# Mutating a minibinder against a Shewanella KfrA protein

The target, a KfrA N-terminal DNA-binding domain-containing protein from Shewanella: MSPIEQVLAAAKTIAMNGHTPTMALVKGKLGGKVPMPLLIQGLQQFKAIPKDQWQTLPDLGDALESTKQTANTERQQLEQLFQTQIQQMKADFDKKIELLEQRITQLENQS

The starting 80-residue minibinder: SIPPVYVFASRLFDALERIGLGEEVEVYENPEIARKEPGIILLFRDRQGNALWFIVSPDLSDEDKQRIIDVFDRLAKLFQ

Modelled complex:
């Protein structure tokens, strides 16, 4: 099951439970394992799908079972690549944010 | 490689989740879709020219809207 199909399935589950499938809810439902570009693209595709076609979308249980099977899928390799790149960039920016927070705290203590 | 605009989006949602406002912002690649949504529109364009449109919920207090805008602006400076 592709990452886009996983996003569609998560959004379907949230929507059929009566909630708006927001980025935060879809990201949380997928356990943070889907790269941000694919989360955004999949959610945007879901919002373009009419409600009467939601039943054609995959179910999340089936998507997760497909993901459990396999060493050789292109999807797993793509997911690992995106996660590695995103985590590396996140770490760099987290350090910059932390330094700015320390400077703000220092400025507040100087008053 | 992943365009910087998506790294910005990931960082933004991480920051918003820490202050409890992550569900109050949506993100779109297509401005036509974003323009139909009620709320404040925030644009981020990376150095490669890619853009994302962020919609801040219209139902928030002015204080929470400003908190989101402040987080957005601080992060945007780090990417520029």
């Amino acid at each position: 099951m592709s990452p886009i199909e996983q996003v569609l399935a998560a959004a379907k589950t949230i929507a059929m439970n009566g909630h708006t499938p927001t980025m935060a809810l879809v990201k949380g439902k997928l356990g943070g394992k889907v790269p941000m570009p694919l989360l955004i693209q999949g959610l945007q595709q879901f919002k373009a799908i009419p409600k009467d076609q939601w039943q054609t979308l995959p179910d999340l249980g089936d998507a997760l079972e497909s993901t459990k099977q396999t060493a050789n899928t292109e999807r797993q390799q793509l997911e690992q690549l995106f996660q590695t790149q995103i985590q590396q960039m996140k770490a760099d920016f987290d350090k910059k944010i932390e330094l700015l927070e320390q400077r703000i705290t220092q400025l507040e203590n100087q008053s | 490689s992943i365009p910087p605009v998506y790294v910005f989006a990931s960082r933004l949602f991480d920051a918003l989740e820490r202050i409890g406002l992550g569900e109050e912002v949506e993100v779109y690649e297509n401005p036509e879709i974003a323009r139909k949504e009620p709320g404040i529109i925030l644009l981020f364009r990376d150095r490669q020219g890619n853009a994302l449109w962020f919609i801040v919920s219209p139902d928030l207090s002015d204080e929470d809207k400003q908190r989101i805008i402040d987080v957005f602006d601080r992060l945007a400076k780090l990417f520029q």

Initially, the binder's first helix, first strand and nearby loops meet a mostly helical site, where target Met23, Met36, Pro37 and Ile40 offer nonpolar surface and target Lys27 and Lys47 offer positive charge. The binder also touches a stretch from target Phe82 to Leu100. All structures and outcomes here are computed predictions, untested by experiment.

Each variant is compared with the parent sequence, the best design so far. Mutations always refer to the binder.

## Ile2Tyr and Glu29Phe

Q: What do two aromatic loop mutations, Ile2Tyr and Glu29Phe, do?

A: They are predicted to weaken binding. Ile2 originally rests against target Phe82 and Ile86, while Glu29 touches target Ile40 and hydrogen-bonds through its backbone to target Gln44. The variant cannot be placed reliably, and either ring might be responsible.

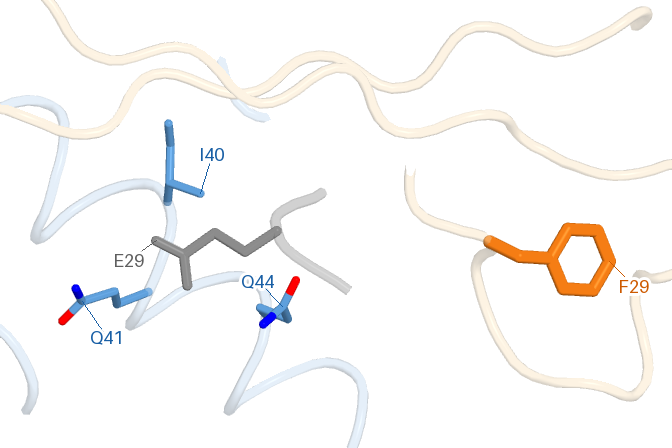
Glu29Phe is overlaid on the earlier pose near target Ile40, Gln41 and Gln44, with the old side chain gray, the new orange and the target's residues blue. Dashes in these pictures mark polar contacts in a single prediction; a bond that most other predictions lack is treated as absent in the text.

## Val7Ala and Ile33Arg

Q: How do Val7Ala in helix 1 and Ile33Arg in helix 2 fare?

A: They are predicted to be harmless, but are not kept. Ala7 gives up contact with target Met89 and Phe93. Arg33 hydrogen-bonds to the backbone of target Gln44, while binder Asn30 loses its bond to that residue, so gains and losses may cancel.

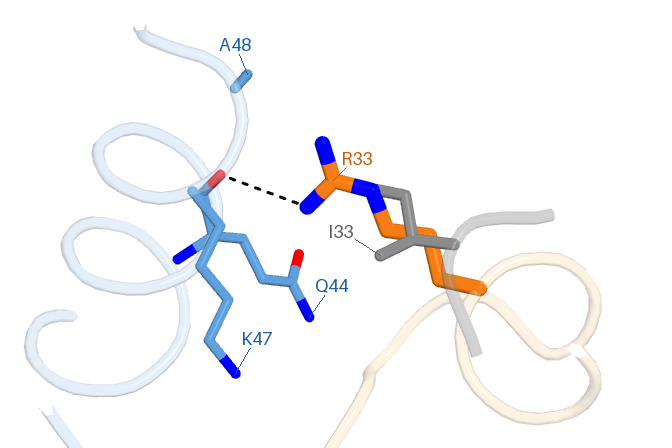
Ile33Arg is shown with target Gln44, Lys47 and Ala48.

## Asp14Glu and Glu26Phe

Q: What follows from Asp14Glu in helix 1 with Glu26Phe in strand 1?

A: The variant ranks far lower, with no dependable placement. In the parent sequence, Asp14 pairs with target Lys27, and Glu26 engages the target through Thr22, the Met23 backbone and a salt bridge to Lys47. Phenylalanine cannot supply those polar interactions, though the longer Glu14 may also contribute.

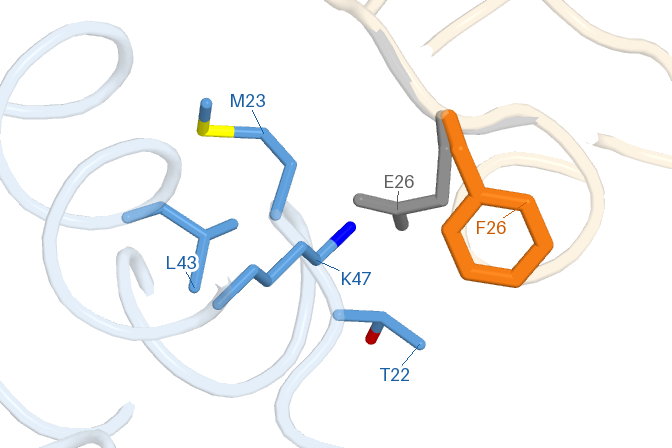
Glu26Phe is overlaid on the earlier pose beside target Thr22, Met23, Leu43 and Lys47.

## Phe13Val and Asn30Leu

Q: What about Phe13Val in helix 1 with the loop mutation Asn30Leu?

A: The pair is predicted to be very harmful, leaving the binding mode uncertain. Valine may be too short to cover target Met23 as Phe13 does. Asn30 bonds to target Gln44 through its backbone, and its share of the loss is unknown.

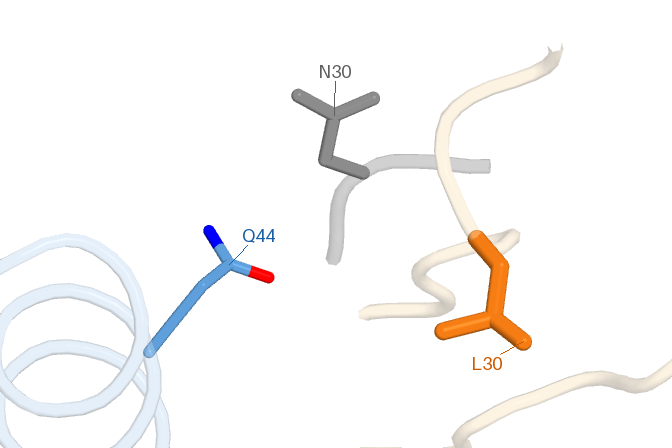
Asn30Leu is overlaid on the earlier pose near target Gln44.

## Asp14Phe and Phe79Arg

Q: How does the binder take Asp14Phe in helix 1 and Phe79Arg in helix 3?

A: It ranks far lower and has no trustworthy pose. One mutation removes the charge that pairs with target Lys27, and the other replaces a ring lying against target Phe93 with a charged group. Either could be costly.

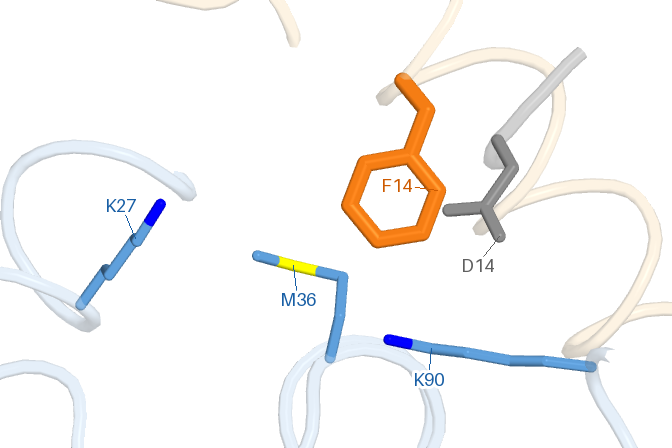
Asp14Phe is shown with target Lys27, Met36 and Lys90.

## Ser10Asp and Leu78Glu

Q: What do Ser10Asp in helix 1 and Leu78Glu in helix 3 do?

A: They are predicted to strengthen binding greatly, and both enter the parent sequence. Ser10 only grazes target Met36, whereas Asp10 rests against it and forms a salt bridge with target Lys27. Glu78 abandons leucine's contacts with target Ile97 and Leu100.

The binder shifts, bringing its Tyr6 onto target Met36 and its Val27 onto target Met23. Some contacts go, including the bridge from binder Glu17 to target Lys27. The new charge pair plausibly helps, but neither mutation is tested alone.

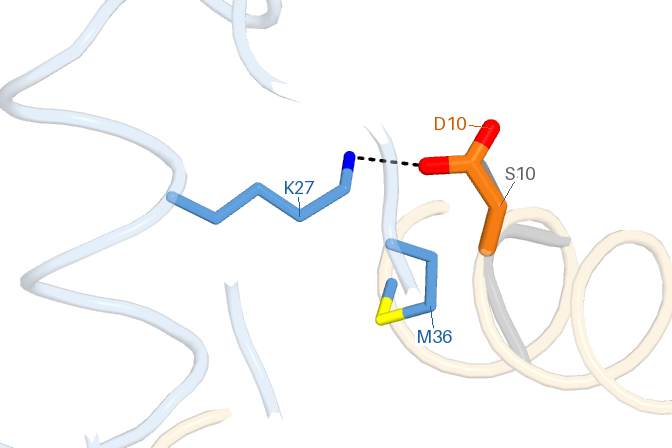
Ser10Asp is shown with target Lys27 and Met36, the old binder overlaid on the new pose.

## Tyr28Phe and Glu32Asp

Q: How do Tyr28Phe in strand 1 and Glu32Asp in helix 2 fare?

A: The variant ranks far lower. Phe28 makes fuller contact with target Lys47, but the pose moves and binder Glu26 loses its hydrogen bond to the target Met23 backbone, which may explain the drop. Binder position 32 has no lasting target contact in either form.

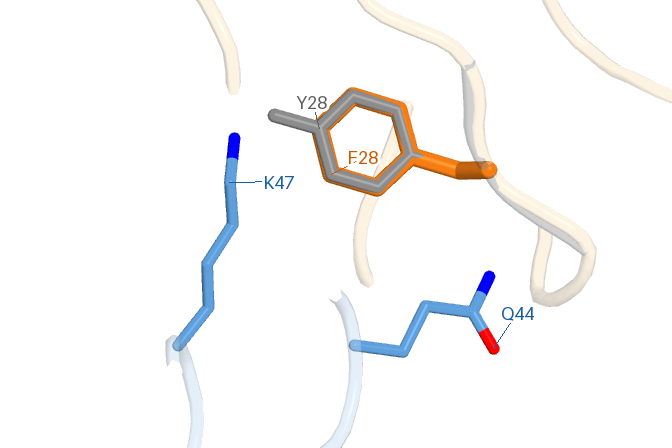
Tyr28Phe is shown with target Gln44 and Lys47, the old binder overlaid on the new pose.

## Glu17Ile

Q: What does Glu17Ile in helix 1 change?

A: It is predicted to be helpful and joins the parent sequence. Glu17 by now only brushes target Ala24, while isoleucine sits against it. A nonpolar side chain probably suits that methyl group better than a carboxylate does.

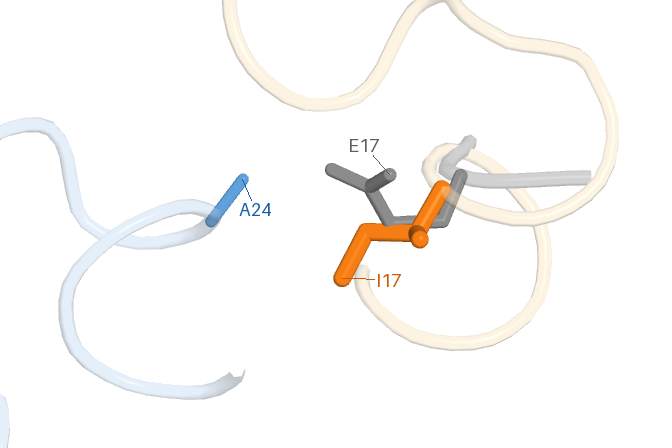
Glu17Ile is shown with target Ala24.

## Ile2Ala and Glu23His

Q: What follows from the loop mutations Ile2Ala and Glu23His?

A: They are predicted to weaken binding. Ile2 now lies against target Pro37, a contact alanine loses. His23 trades glutamate's contact with target Leu25 for glancing ones with target Thr22 and Ala24. Either loss of packing could matter.

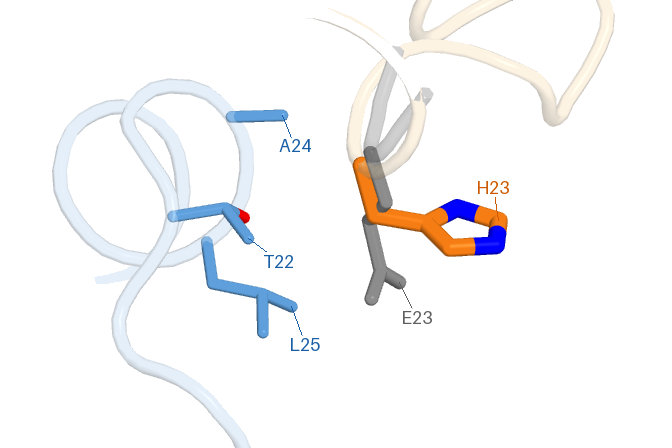
Glu23His is shown with target Thr22, Ala24 and Leu25.

## Gly22Phe

Q: How does the loop mutation Gly22Phe fare?

A: It ranks far lower. The ring settles on target Ala24, which glycine hardly reaches, but the binder shifts. Despite gains elsewhere, binder Phe13 and Asp14 lose target Lys27, and binder Tyr6 loses target Met36. Added bulk or reduced backbone freedom may force the move.

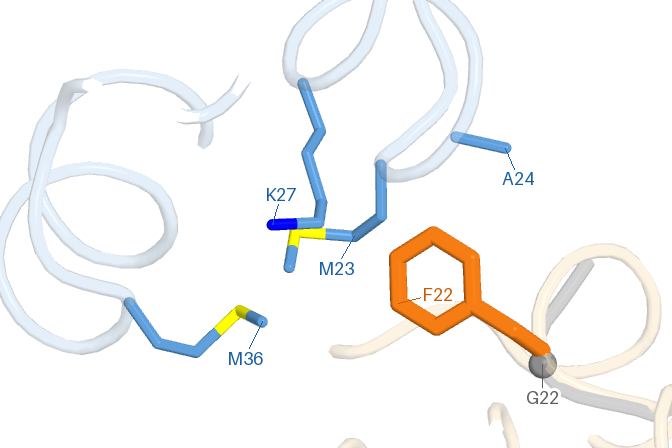
Gly22Phe is shown with target Met23, Ala24, Lys27 and Met36, the old binder overlaid on the new pose.

## Glu26Val and Val27Tyr

Q: What do Glu26Val and Val27Tyr do in strand 1?

A: They are predicted to weaken binding sharply, and no reliable complex emerges. Valine cannot reproduce the bonds from Glu26 to target Lys47 and the target Met23 backbone. Tyrosine may also be too large for the place Val27 fills against target Met23 and Ile40.

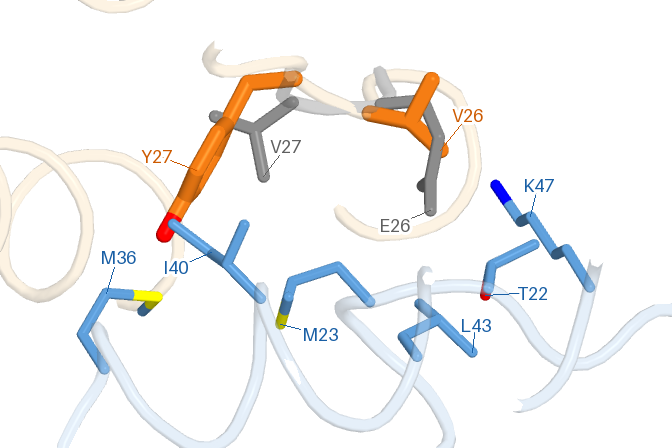
Glu26Val and Val27Tyr are overlaid on the earlier pose near target Thr22, Met23, Ile40 and Lys47.

## Phe13Trp and Ile33Leu

Q: What about Phe13Trp in helix 1 with Ile33Leu in helix 2?

A: This variant ranks far lower. Trp13 keeps contact with target Met23 and Lys27 and adds target Ala24, but binder Val27 loses target Met23, perhaps through crowding by the larger ring. Leu33, like isoleucine, only skims target Gln44, though an effect on the fold remains possible.

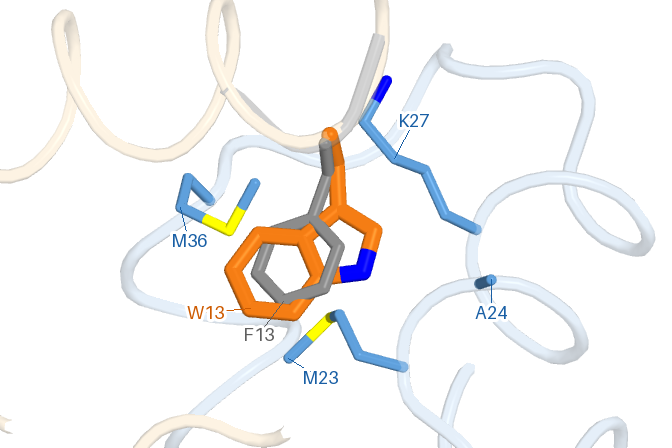
Phe13Trp is shown with target Met23, Ala24, Lys27 and Met36, the old binder overlaid on the new pose.

## Leu52Gln

Q: What does Leu52Gln in strand 3 change?

A: It is predicted to be harmful. Leucine lies against target Ile40, which glutamine scarcely touches, and binder Val27 again loses target Met23. A polar amide seems a poorer partner for this hydrophobic surface.

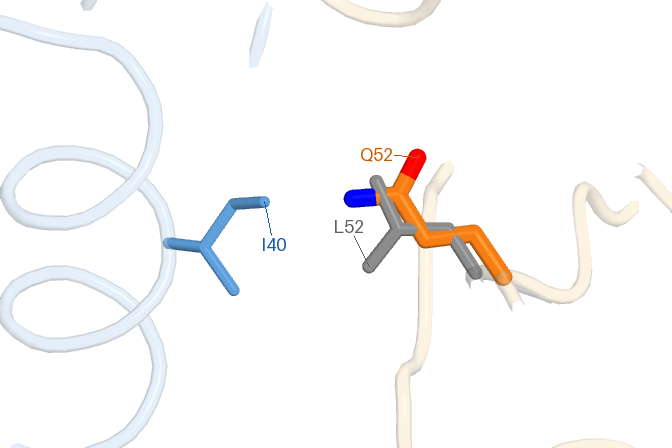
Leu52Gln is shown with target Ile40.

## Ala9Lys

Q: How does helix 1 take Ala9Lys?

A: The variant ranks far lower, and its placement is uncertain. Alanine's methyl group fits against target Met36, where a long, charged side chain probably lacks room.

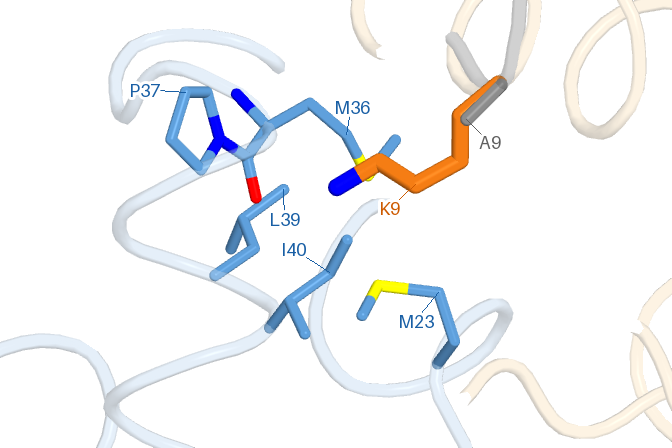
Ala9Lys is overlaid on the earlier pose near target Met23, Met36, Pro37, Leu39 and Ile40.

## Leu43Pro and Asp62Glu

Q: What follows from Leu43Pro in strand 2 and Asp62Glu in helix 3?

A: They are predicted to be harmless, and the parent sequence stays. Neither position holds a target contact before or after, which may explain the tolerance, although proline often disrupts strands.

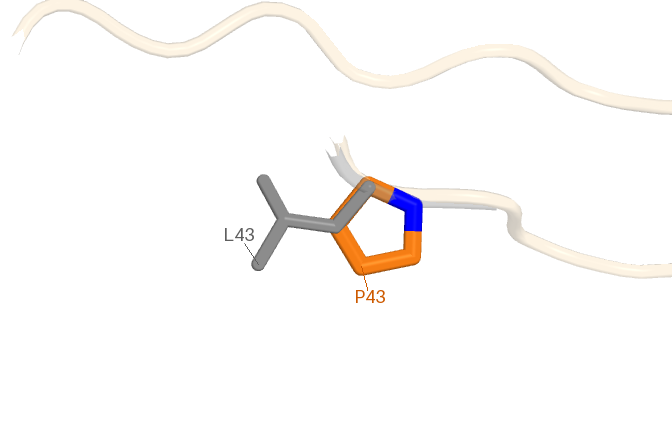
Leu43Pro is shown with the old binder overlaid on the new pose and no target residue near enough to draw.

## Asp14Asn

Q: What does Asp14Asn do in helix 1?

A: It ranks about the same and is not kept. A hydrogen bond replaces the salt bridge to target Lys27, and binder Asp10 loses touch with target Met36. The charge here seems dispensable, perhaps because Asp10 still pairs with that lysine.

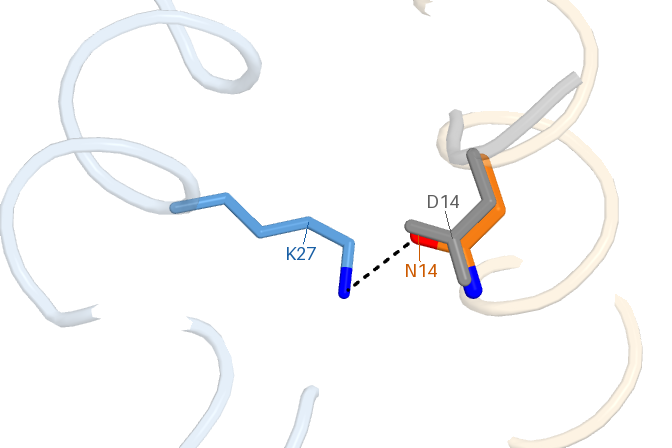
Asp14Asn is shown with target Lys27.

## Val27Asp

Q: How does Val27Asp in strand 1 fare?

A: It is predicted to weaken binding greatly, with no convincing pose. Valine nestles against target Met23 and Ile40, and burying a carboxylate there would probably cost its hydration without supplying a countercharge.

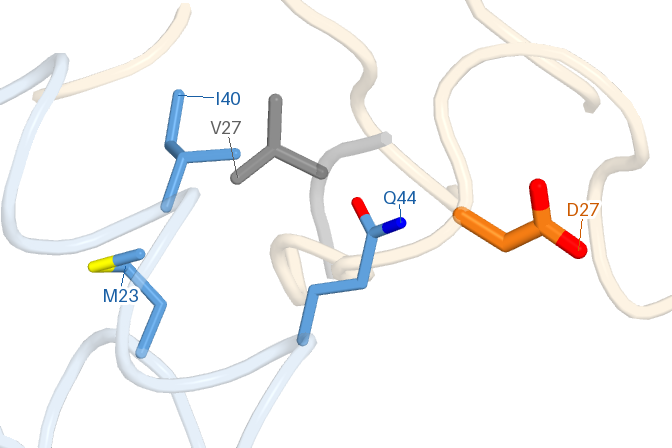
Val27Asp is overlaid on the earlier pose near target Met23, Ile40 and Gln44.

## Ala9Tyr

Q: What about Ala9Tyr in helix 1?

A: It ranks far lower and cannot be positioned with confidence. Tyrosine and lysine differ in chemistry but are both much larger than alanine, suggesting that space beside target Met36 is the constraint.

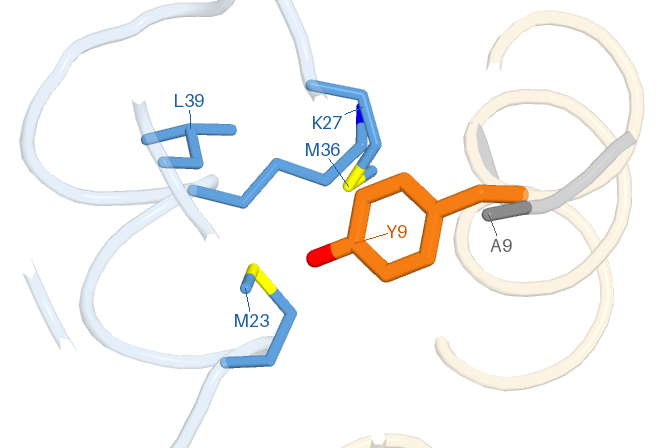
Ala9Tyr is overlaid on the earlier pose near target Met23, Lys27, Met36 and Leu39.

## The resulting design

The best design carries Ser10Asp, Glu17Ile and Leu78Glu. It ranks far higher than the start and has a confidently predicted interface.

Its sequence: SIPPVYVFADRLFDALIRIGLGEEVEVYENPEIARKEPGIILLFRDRQGNALWFIVSPDLSDEDKQRIIDVFDRLAKEFQ

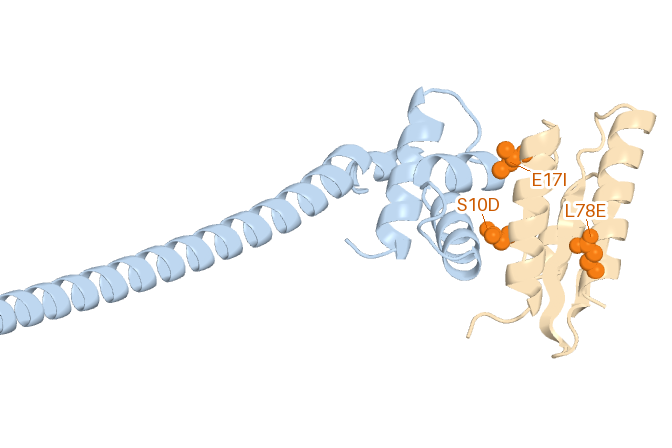
The final complex has the target in pale blue, the binder in pale orange and the side chains that differ from the start as orange spheres.

## What this target wants from a binder

The predictions favor closely fitted nonpolar contacts with target Met23, Met36, Pro37 and Ile40. The binder supplies these through aromatic Tyr6 and Phe13, small Ala9, and aliphatic Ile2, Val27 and Leu52, with Ile17 extending the surface to target Ala24.

They also favor polar partners for the target's lysines. Binder Asp10 pairs with target Lys27, supported by aspartate or asparagine at binder position 14, while binder Glu26 links target Lys47 and the target Met23 backbone.

In the binder, the predictions argue against bulk at positions 9 and 22, an acid at 27 and a polar amide at 52. Replacing Phe13 or Glu26 also looks risky, though that evidence comes only from paired mutations. Extra contact is not favored when it displaces the existing interactions with target Met23 or Lys27.